A glutamate sits on a helix of Mini-ribonuclease 3, a negative charge with a lysine next door, an arginine one turn back and a leucine one turn ahead. This mix of charged and greasy side chains is the surface our antibody Fv faces.

Target sequence: MALDYRILPGAALAYVGDAAFEVLVRRRLIEEGQTQSGKMSRLALSYVKATAQSEAADRILPLLTEEESDIFRRGRNAHGISAPKSAGTGEYRRATGLEALFGFLYLSGQDARAKELFLAAFPKVETEKTEGACP

Starting design: VH: QVQLQQSGPRLVRPSQTLSLTCAISGDSITGSSVFWSWIRQSPSRGLEWLGRTSAGSTITNEYAVSVKSRITVNPDTSRNQFTLQLNSVTPEDTALYYCARSYPEVLFGAFDYWGQGTLVTVSS VL: QSALTQPASVSGSPGQSITISCTGTSSDVVNIDAVTWYQQHPDKAPKVLLYYASRRASGVSSRFSGSKSGNTASLTISGLQAEDQADYHCSSFARNAQYVFGGGTKLTVL

Co-folded model of the target and the binder:
């Protein structure tokens, strides 16, 4: 039978979304001229940390369709499976919601939408000469 | 390079269906990471986005709330074109209709190629 | 119904600079750094000038520049020329996967 990604557990979607989101991050870094993997790993932290993902979620939540919002909430509200608890539950839960959303978009083949939401989540506002002056 | 060529009737009677076609050359309707939209323009409402389709690995559509109950956008991958159908039209649907491409990763929210426009009049 | 507000008209003389504003009515709309500016001459489709608030599209003169502050994006045209006389539209991605355009601004070059 065809897999219905809309009914997958939020934790499973977030698990896939962790990888799918990372691909988008690494693609962004390549497009910005980064080619050294050690430097790319350091720069990626500004995208993949739970605080960064939580703030990104604030930027995209209004843009979501009803279906996308339902998926985000399922990831945010995931419980009891293997999601670790933390004192900053709001940030961690929103980050998990974001990853579940990107997992859903990936699994359902919505590449254009995933790229559109990623750009909304991480705008290129300060864009002139991005100094790649890490260390 | 990329060109969008529109066709369809220019006069439609109230309560009928407005149907327009946008033929694409220099690009594929199944092109990775693009959206294909319909936009209309009138003196009273200016530019108004109506809806879009993406015909990548799955077909996904999104429609403007104002027309969602009456609109369909259909890709036709075999002819490299997409259509607008707007049901139950009234004179308020009289406008210059455009098709357009958007490229979310490079030109987020930007429509970089437009059709030539089709002025559609809805009257008796 | 536009969530983006533009002045209806602006004018300037050749050689001057002018600025056209595009103001969002809600922080949810303005949280998107994706304002696009279009130029539209009579009887022509709109043409992208700037995207992502400040990036020039290919082939667009450096006389066109953009900025964003708070919930307002601004298009600045320096060194006005007669051919700059056109309508200018802003647009952005809006709530619930919607796209919105501003009402448009008619620029007259005196």
């Amino acid at each position: 039978m065809a897999l219905d990604y809309r009914i997958l557990p939020g934790a499973a979607l977030a698990y896939v979304g962790d990888a799918a989101f990372e691909v988008l991050v690494r693609r962004r870094l390549i497009e910005e001229g980064q080619t050294q993997s050690g430097k790319m790993s350091r720069l990626a932290l500004s995208y993949v940390k739970a605080t960064a993902q939580s703030e990104a979620a604030d930027r995209i939540l209004p843009l979501l369709t009803e279906e996308e919002s339902d998926i985000f909430r399922r990831g945010r509200n995931a419980h009891g499976i293997s999601a670790p608890k933390s004192a900053g539950t709001g940030e961690y839960r929103r980050a998990t919601g974001l990853e579940a959303l990107f997992g859903f978009l990936y699994l359902s083949g919505q590449d254009a939408r995933a790229k559109e939401l990623f750009l909304a989540a991480f705008p290129k506002v300060e864009t002139e000469k991005t100094e790649g002056a890490c260390p | 390079q990329v060109q969008l060529q529109q066709s369809g009737p220019r006069l439609v009677r109230p309560s009928q269906t407005l149907s327009l076609t946008c033929a694409i050359s220099g690009d594929s309707i199944t092109g990775s990471s693009v959206f294909w939209s319909w936009i209309r323009q009138s003196p009273s409402r200016g530019l108004e986005w109506l809806g879009r389709t993406s015909a990548g690995s799955t077909i996904t559509n999104e429609y403007a709330v104002s027309v969602k109950s009456r609109i369909t956008v259909n890709p036709d991958t075999s002819r490299n074109q997409f259509t607008l159908q707007l049901n139950s039209v009234t004179p308020e649907d009289t406008a210059l209709y455009y098709c357009a491409r958007s490229y979310p990763e490079v030109l987020f929210g930007a429509f970089d190629y437009w059709g030539q426009g089709t002025l559609v009049t809805v009257s008796s | 119904q536009s969530a983006l507000t533009q002045p209806a008209s602006v004018s300037g003389s050749p050689g001057q600079s002018i600025t056209i504003s595009c103001t969002g009515t809600s922080s949810d709309v303005v949280n998107i750094d994706a304002v696009t500016w279009y130029q539209q001459h009579p009887d022509k489709a709109p043409k992208v000038l700037l995207y992502y608030a400040s990036r020039r599209a290919s082939g667009v003169s450096s006389r066109f520049s953009g900025s964003k502050s708070g919930n307002t994006a601004s298009l600045t045209i320096s060194g006005l020329q007669a051919e700059d006389q056109a309508d200018y539209h802003c647009s952005s991605f809006a709530r619930n996967a919607q796209y919105v355009f501003g009402g448009g601004t008619k620029l007259t070059v005196l």

All structures and binding effects described here come from computation, and none has been measured at the bench. HC and LC mark the binder's heavy and light chains, and residues without either label belong to the target, like that glutamate, Glu116. Numbering runs sequentially along each chain rather than following an antibody scheme. Each candidate is built on, and compared with, the best design so far, called the working design.

## Candidate 1: LC F93L

Q: LC Phe93, in CDR-L3, rests against Leu63 and Glu116. What does leucine do in its place?

A: It is predicted to improve binding and enters the working design. Leucine keeps both partners, so the contacts offer no clear explanation, though a flexible side chain may fit more comfortably than a rigid phenyl ring.

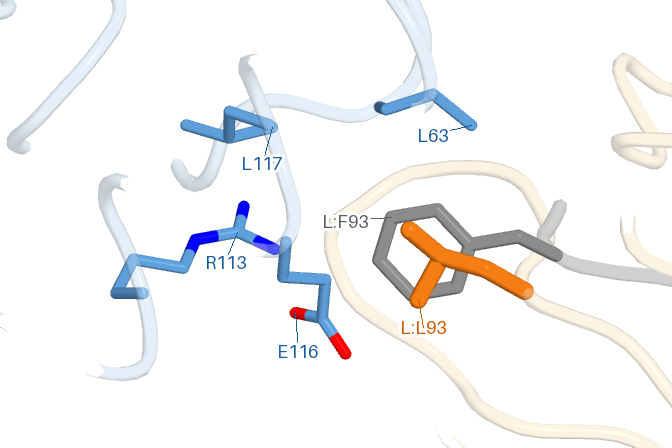
LC F93L, with the old side chain in gray, the new one in orange, and target Leu63, Arg113, Glu116 and Leu117 in blue. Here and below, any dashes link polar atoms that lie close in one sampled model; the text counts only contacts that most of the models share.

## Candidate 2: HC S102Y / LC N96G

Q: HC Ser102 has no lasting target contact, while LC Asn96 hydrogen-bonds to Pro62, backbone to backbone. What if the first grows and the second shrinks?

A: The pair comes out ahead and is carried forward. HC Tyr102 grazes Glu116, and LC Gly96 keeps the backbone bond, which needs no side chain. The binder shifts: HC Ser32 engages Asp111 and Ala112, while HC Ser33 loses its bond to Lys115 and HC Phe108 leaves Leu119. The new seating may be the benefit, but neither change can be credited alone.

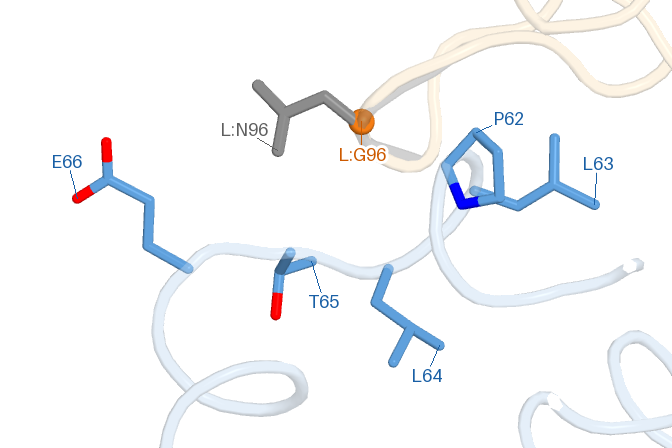
LC N96G beside the target stretch from Pro62 to Glu66.

## Candidate 3: HC S33F / HC E105Y

Q: HC Ser33 brushes Ala112, and HC Glu105 forms salt bridges with Arg27 and Lys115, close to Glu31. How do two aromatic replacements fare?

A: The predicted effect is strongly negative. HC Phe33 lies against Asp111 and Lys115, but HC Tyr105 only skims Arg27 and Leu119, and HC Val106 loses Leu24 and Arg27. Lost charge pairing and added bulk may both contribute.

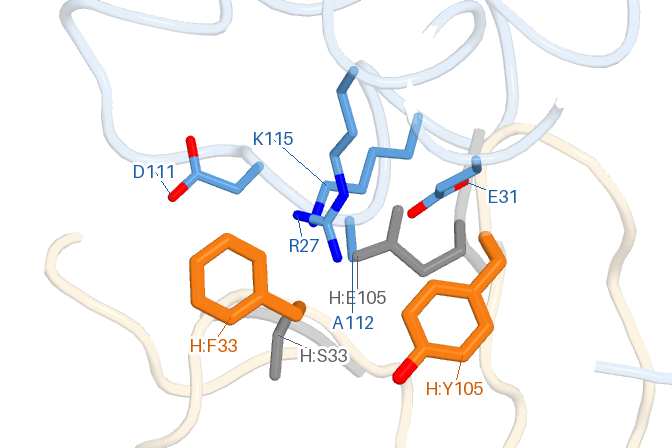
HC S33F / HC E105Y near target Arg27, Glu31, Asp111 and Lys115.

## Candidate 4: HC V34F / HC E105S

Q: HC Val34 just reaches Ala112. What if it becomes phenylalanine while serine replaces HC Glu105, the partner of Arg27 and Lys115?

A: The prediction is about level, and the working design stays. HC Phe34 remains marginal, and HC Ser105 makes only faint contacts. The salt bridges thus seem dispensable here, perhaps because repulsion from Glu31 disappears too, or because the phenylalanine compensates.

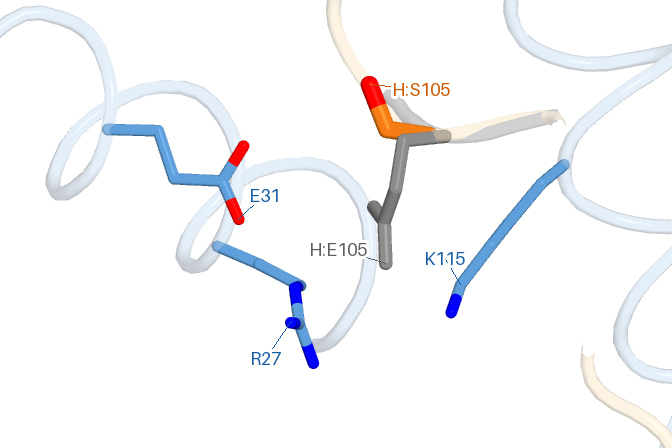
HC E105S among target Arg27, Glu31 and Lys115.

## Candidate 5: LC R95L

Q: LC Arg95 lightly contacts Pro62 and Leu63. How does leucine fare beside these nonpolar residues?

A: It comes out behind in the prediction, even though it settles against Pro62. The contacts do not explain the loss.

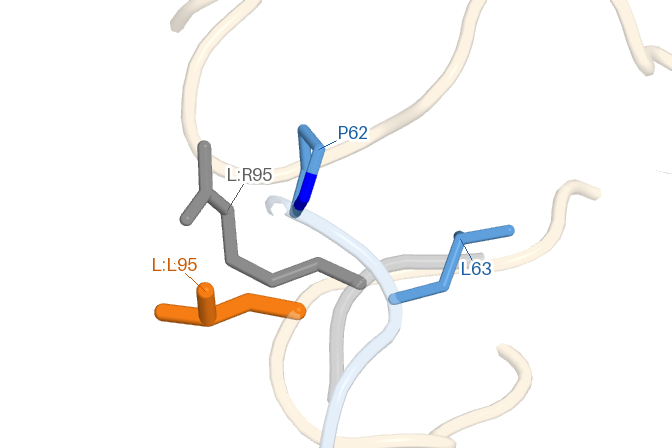
LC R95L next to target Pro62 and Leu63.

## Candidate 6: LC L93V

Q: LC Leu93 leans on Leu63 and Glu116. What happens with valine, one carbon smaller?

A: The change is predicted to impair binding. Valine loses both partners and merely grazes Leu119, which suggests it is too short to span the gap.

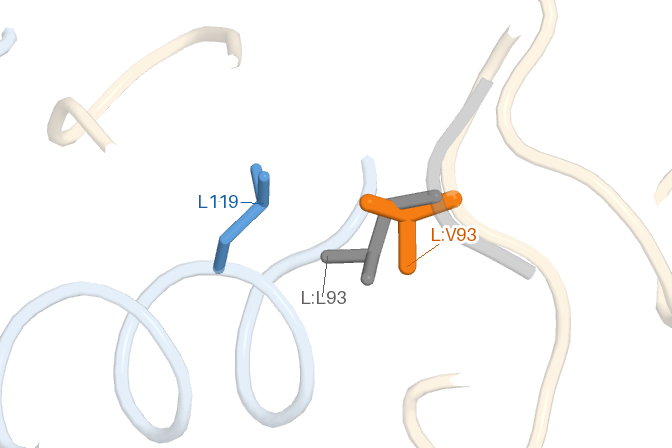
LC L93V near target Leu119, with the old binder overlaid on the new pose.

## Candidate 7: HC S57T / LC R95S

Q: HC Ser57 skims Ser108 and Gly109, as LC Arg95 does Pro62 and Leu63. What comes of changing both?

A: The predicted effect is negative. HC Thr57 loses touch with the target, while LC Ser95 keeps its faint contacts. Either could be responsible, though this is another setback involving the removal of LC Arg95.

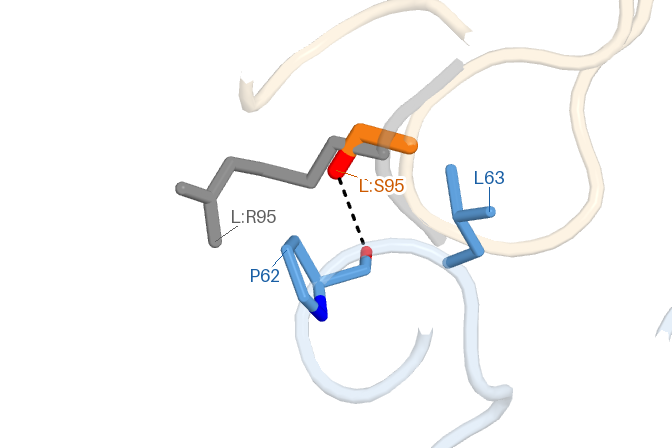
LC R95S beside target Pro62 and Leu63.

## Candidate 8: LC L93H

Q: How does histidine compare with LC Leu93 against Leu63 and Glu116?

A: Predicted binding is essentially unchanged, so leucine stays. Histidine reaches both partners. With valine and phenylalanine each trailing leucine, an intermediate size appears to matter more than strict hydrophobicity.

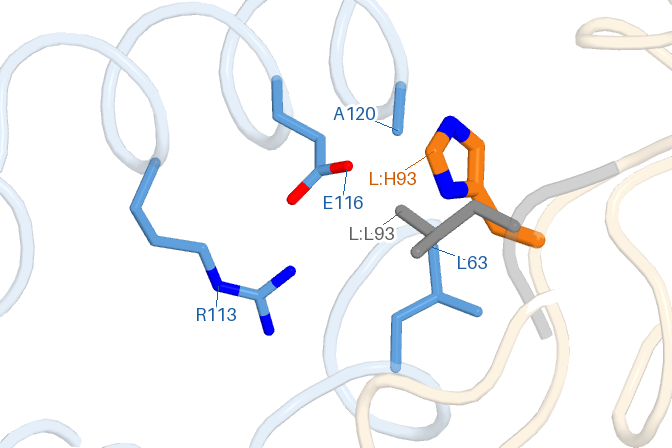
LC L93H among target Leu63, Arg113, Glu116 and Ala120.

## Candidate 9: LC R55I / LC G96I

Q: LC Arg55 brushes Val125, and LC Gly96 bonds to the backbone of Pro62. What does isoleucine do at both positions?

A: This candidate falls behind in the prediction. LC Ile55 grazes Thr130 and Gly132, and LC Ile96 preserves the backbone bond. Losing glycine's flexibility or a surface charge could be the cost, but the two cannot be separated.

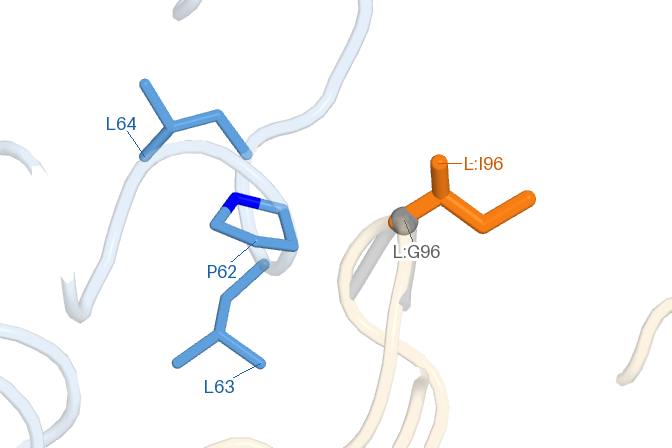
LC G96I alongside target Pro62, Leu63 and Leu64.

## Candidate 10: HC V106Y

Q: HC Val106, in CDR-H3, nestles among Leu24, Arg27, Arg28 and Phe118, with its backbone hydrogen-bonded to Arg28. What if it becomes tyrosine?

A: Tyrosine is predicted to impair binding. It keeps most of those contacts and adds Glu31 and Lys115, but loses Phe118. The ring probably spills toward charged neighbors instead of filling the nonpolar patch.

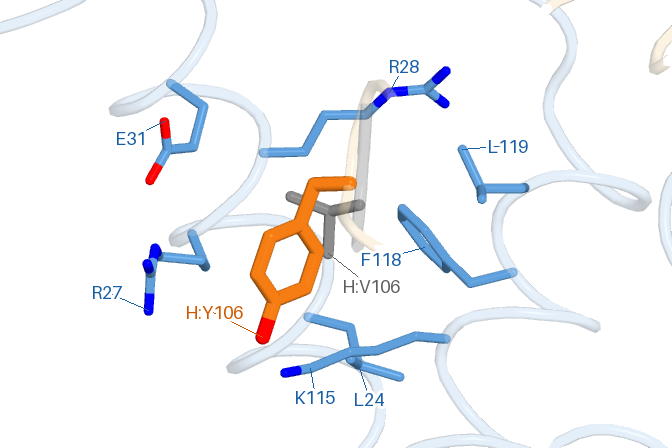
HC V106Y with target Leu24, Arg27, Arg28, Glu31, Lys115 and Phe118.

## Candidate 11: HC Y102R / HC E105Q

Q: HC Tyr102 just reaches Glu116, and HC Glu105 pairs with Arg27 and Lys115. What follows from making this loop more positively charged?

A: The predicted effect is negative. HC Arg102 forms a salt bridge with Glu116, but the binder moves and HC Arg52 loses its own bridge to that residue. HC Gln105 only brushes Lys115. The new charge pair seems simply to displace an existing one.

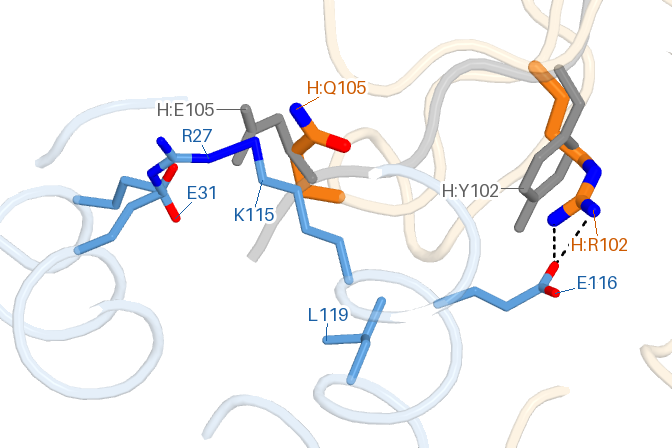
HC Y102R / HC E105Q near target Arg27, Glu31, Lys115 and Glu116.

## Candidate 12: HC V106F

Q: How does phenylalanine fare where HC Val106 meets Leu24, Arg27, Arg28 and Phe118?

A: It comes out behind. The ring rests on Glu31 instead, giving up all of valine's contacts, including the backbone bond. As with tyrosine, the likely problem is size.

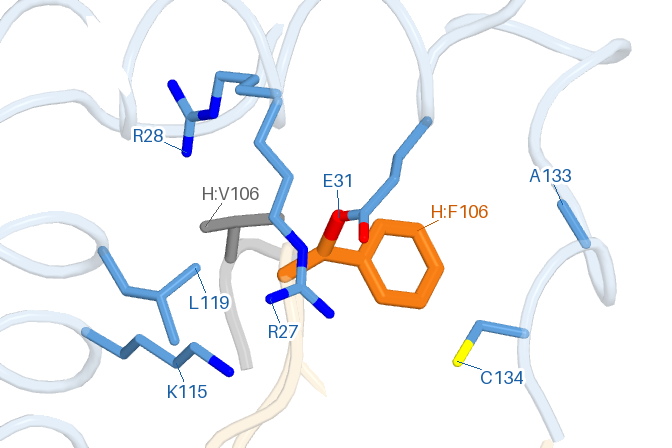
HC V106F near target Arg27, Arg28, Glu31 and Lys115.

## Candidate 13: HC F35S

Q: HC Phe35, in CDR-H1, covers Ala112 and Arg113. What does a small polar residue do here?

A: It is predicted to impair binding severely. Serine makes no stable contact, and the losses spread: HC Arg52 parts from Glu116, HC Thr60 from Gln110 and HC Val106 from Leu24. New contacts with Ser108 and Thr65 do not compensate. The ring probably braces the wider interface.

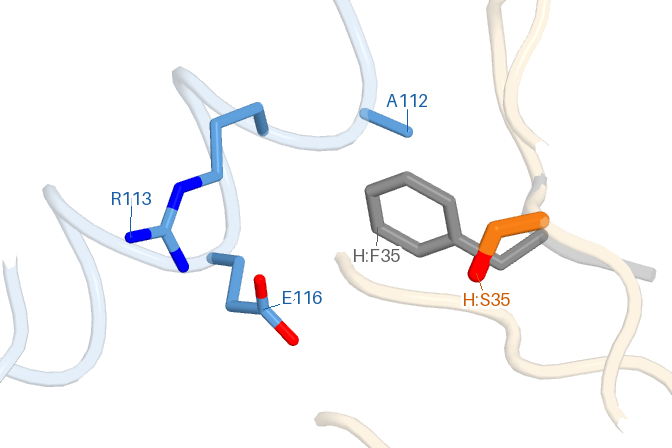
HC F35S facing target Ala112, Arg113 and Glu116.

## Candidate 14: HC E105K

Q: HC Glu105 bridges Arg27 and Lys115 but also sits near Glu31. What does reversing its charge do?

A: The reversal lands behind in the prediction. Lysine only skims Lys115, Leu119 and Pro135, forming no bridge to Glu31, and HC Val106 loses Leu24. Repulsion from the two basic residues, which serine would escape, is a plausible cause.

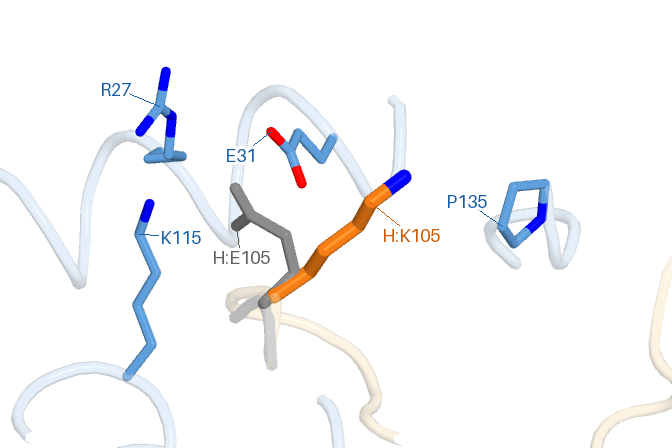
HC E105K with target Arg27, Glu31, Lys115 and Pro135.

## Candidate 15: HC V106I / LC Y52F

Q: HC Val106 occupies the patch around Leu24, while LC Tyr52 lies against Leu119 and Pro123 and hydrogen-bonds to the Leu119 backbone. How do two conservative changes play out?

A: Together they are predicted to impair binding. HC Ile106 loses Arg27, and LC Phe52 keeps its packing but lacks the hydroxyl for the hydrogen bond. Either loss might account for the result.

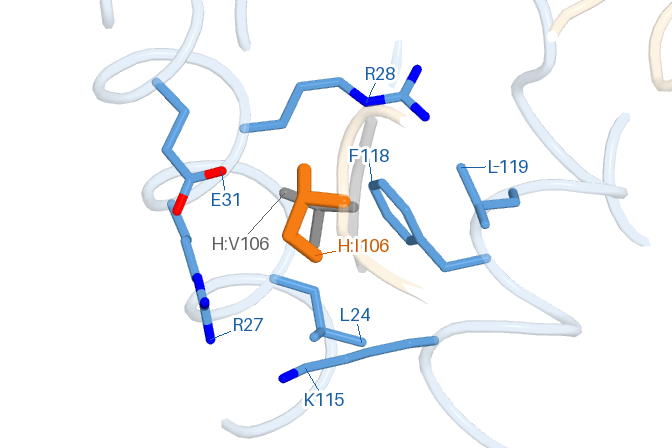
HC V106I among target Leu24, Arg27, Arg28 and Phe118.

## Candidate 16: HC S32Y / LC D33Y

Q: HC Ser32 hydrogen-bonds to Asp111 and the Ala112 backbone, and LC Asp33 rests on Pro123. What if both become tyrosine?

A: The prediction hardly moves, and neither is kept. HC Tyr32 switches to Arg27 and Lys115, and LC Tyr33 adds Arg59. The binder shifts, pulling HC Pro104 off Ala112 and Lys115, so gains and losses may cancel.

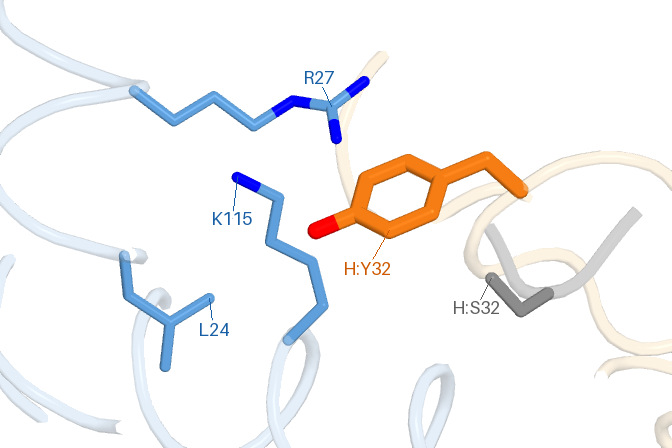
HC S32Y near target Leu24, Arg27 and Lys115, with the old binder overlaid on the new pose.

## Candidate 17: HC P104V / LC A34L

Q: HC Pro104 sits against Ala112, Lys115 and Glu116, while LC Ala34 has no consistent target partner. What do valine and leucine do here?

A: The predicted effect is positive, and both join the working design. HC Val104 keeps proline's partners, and LC Leu34 reaches Ala120. HC Ser33 regains its bond to Lys115 and HC Phe35 meets Glu116, though HC Ser32 loses its bond to Asp111. Extra nonpolar contact and a less constrained loop could each help.

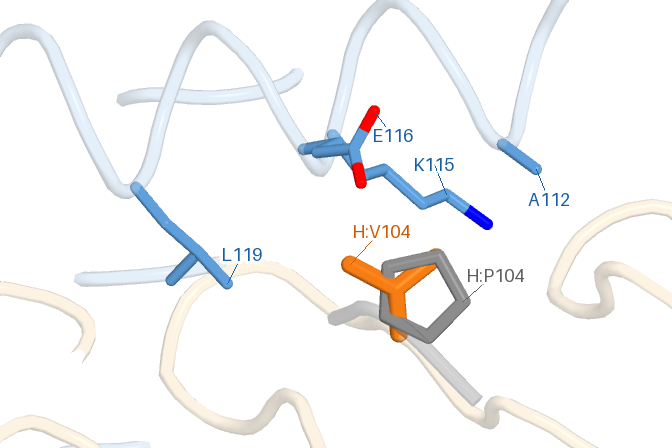
HC P104V against target Ala112, Lys115, Glu116 and Leu119.

## What the target wants

Candidate 17 is the best overall, far ahead of the start in the prediction and with a confidently modelled interface. It carries HC S102Y / HC P104V / LC A34L / LC F93L / LC N96G.

Final design: VH: QVQLQQSGPRLVRPSQTLSLTCAISGDSITGSSVFWSWIRQSPSRGLEWLGRTSAGSTITNEYAVSVKSRITVNPDTSRNQFTLQLNSVTPEDTALYYCARYYVEVLFGAFDYWGQGTLVTVSS VL: QSALTQPASVSGSPGQSITISCTGTSSDVVNIDLVTWYQQHPDKAPKVLLYYASRRASGVSSRFSGSKSGNTASLTISGLQAEDQADYHCSSLARGAQYVFGGGTKLTVL

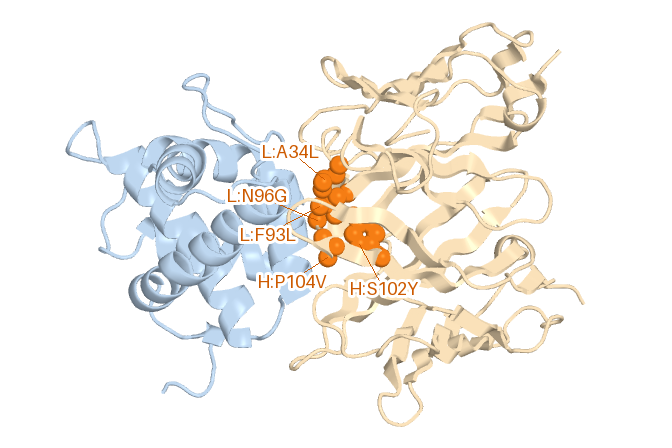
The final complex, with the target in pale blue, the binder in pale orange and the changed side chains as orange spheres.

The predictions favor nonpolar side chains sized to their sites: phenylalanine at HC 35 over Ala112 and Arg113, compact valine at HC 106 against Leu24 and Phe118, and leucine at LC 93, where histidine does about as well. HC Tyr102 with LC Gly96, and HC Val104 with LC Leu34, are supported only as pairs.

Around this core, the favored design matches HC Arg52 to Glu116 and bonds the CDR-L3 backbone to Pro62 and Leu63. Glutamate at HC 105 suits Arg27 and Lys115, although serine is tolerated alongside HC V34F.

The predictions argue against stripping the ring from HC 35, putting aromatics at HC 106 or lysine at HC 105, shortening LC 93 to valine, and replacing LC Arg95. They tend to reward a new contact only when the core contacts survive it.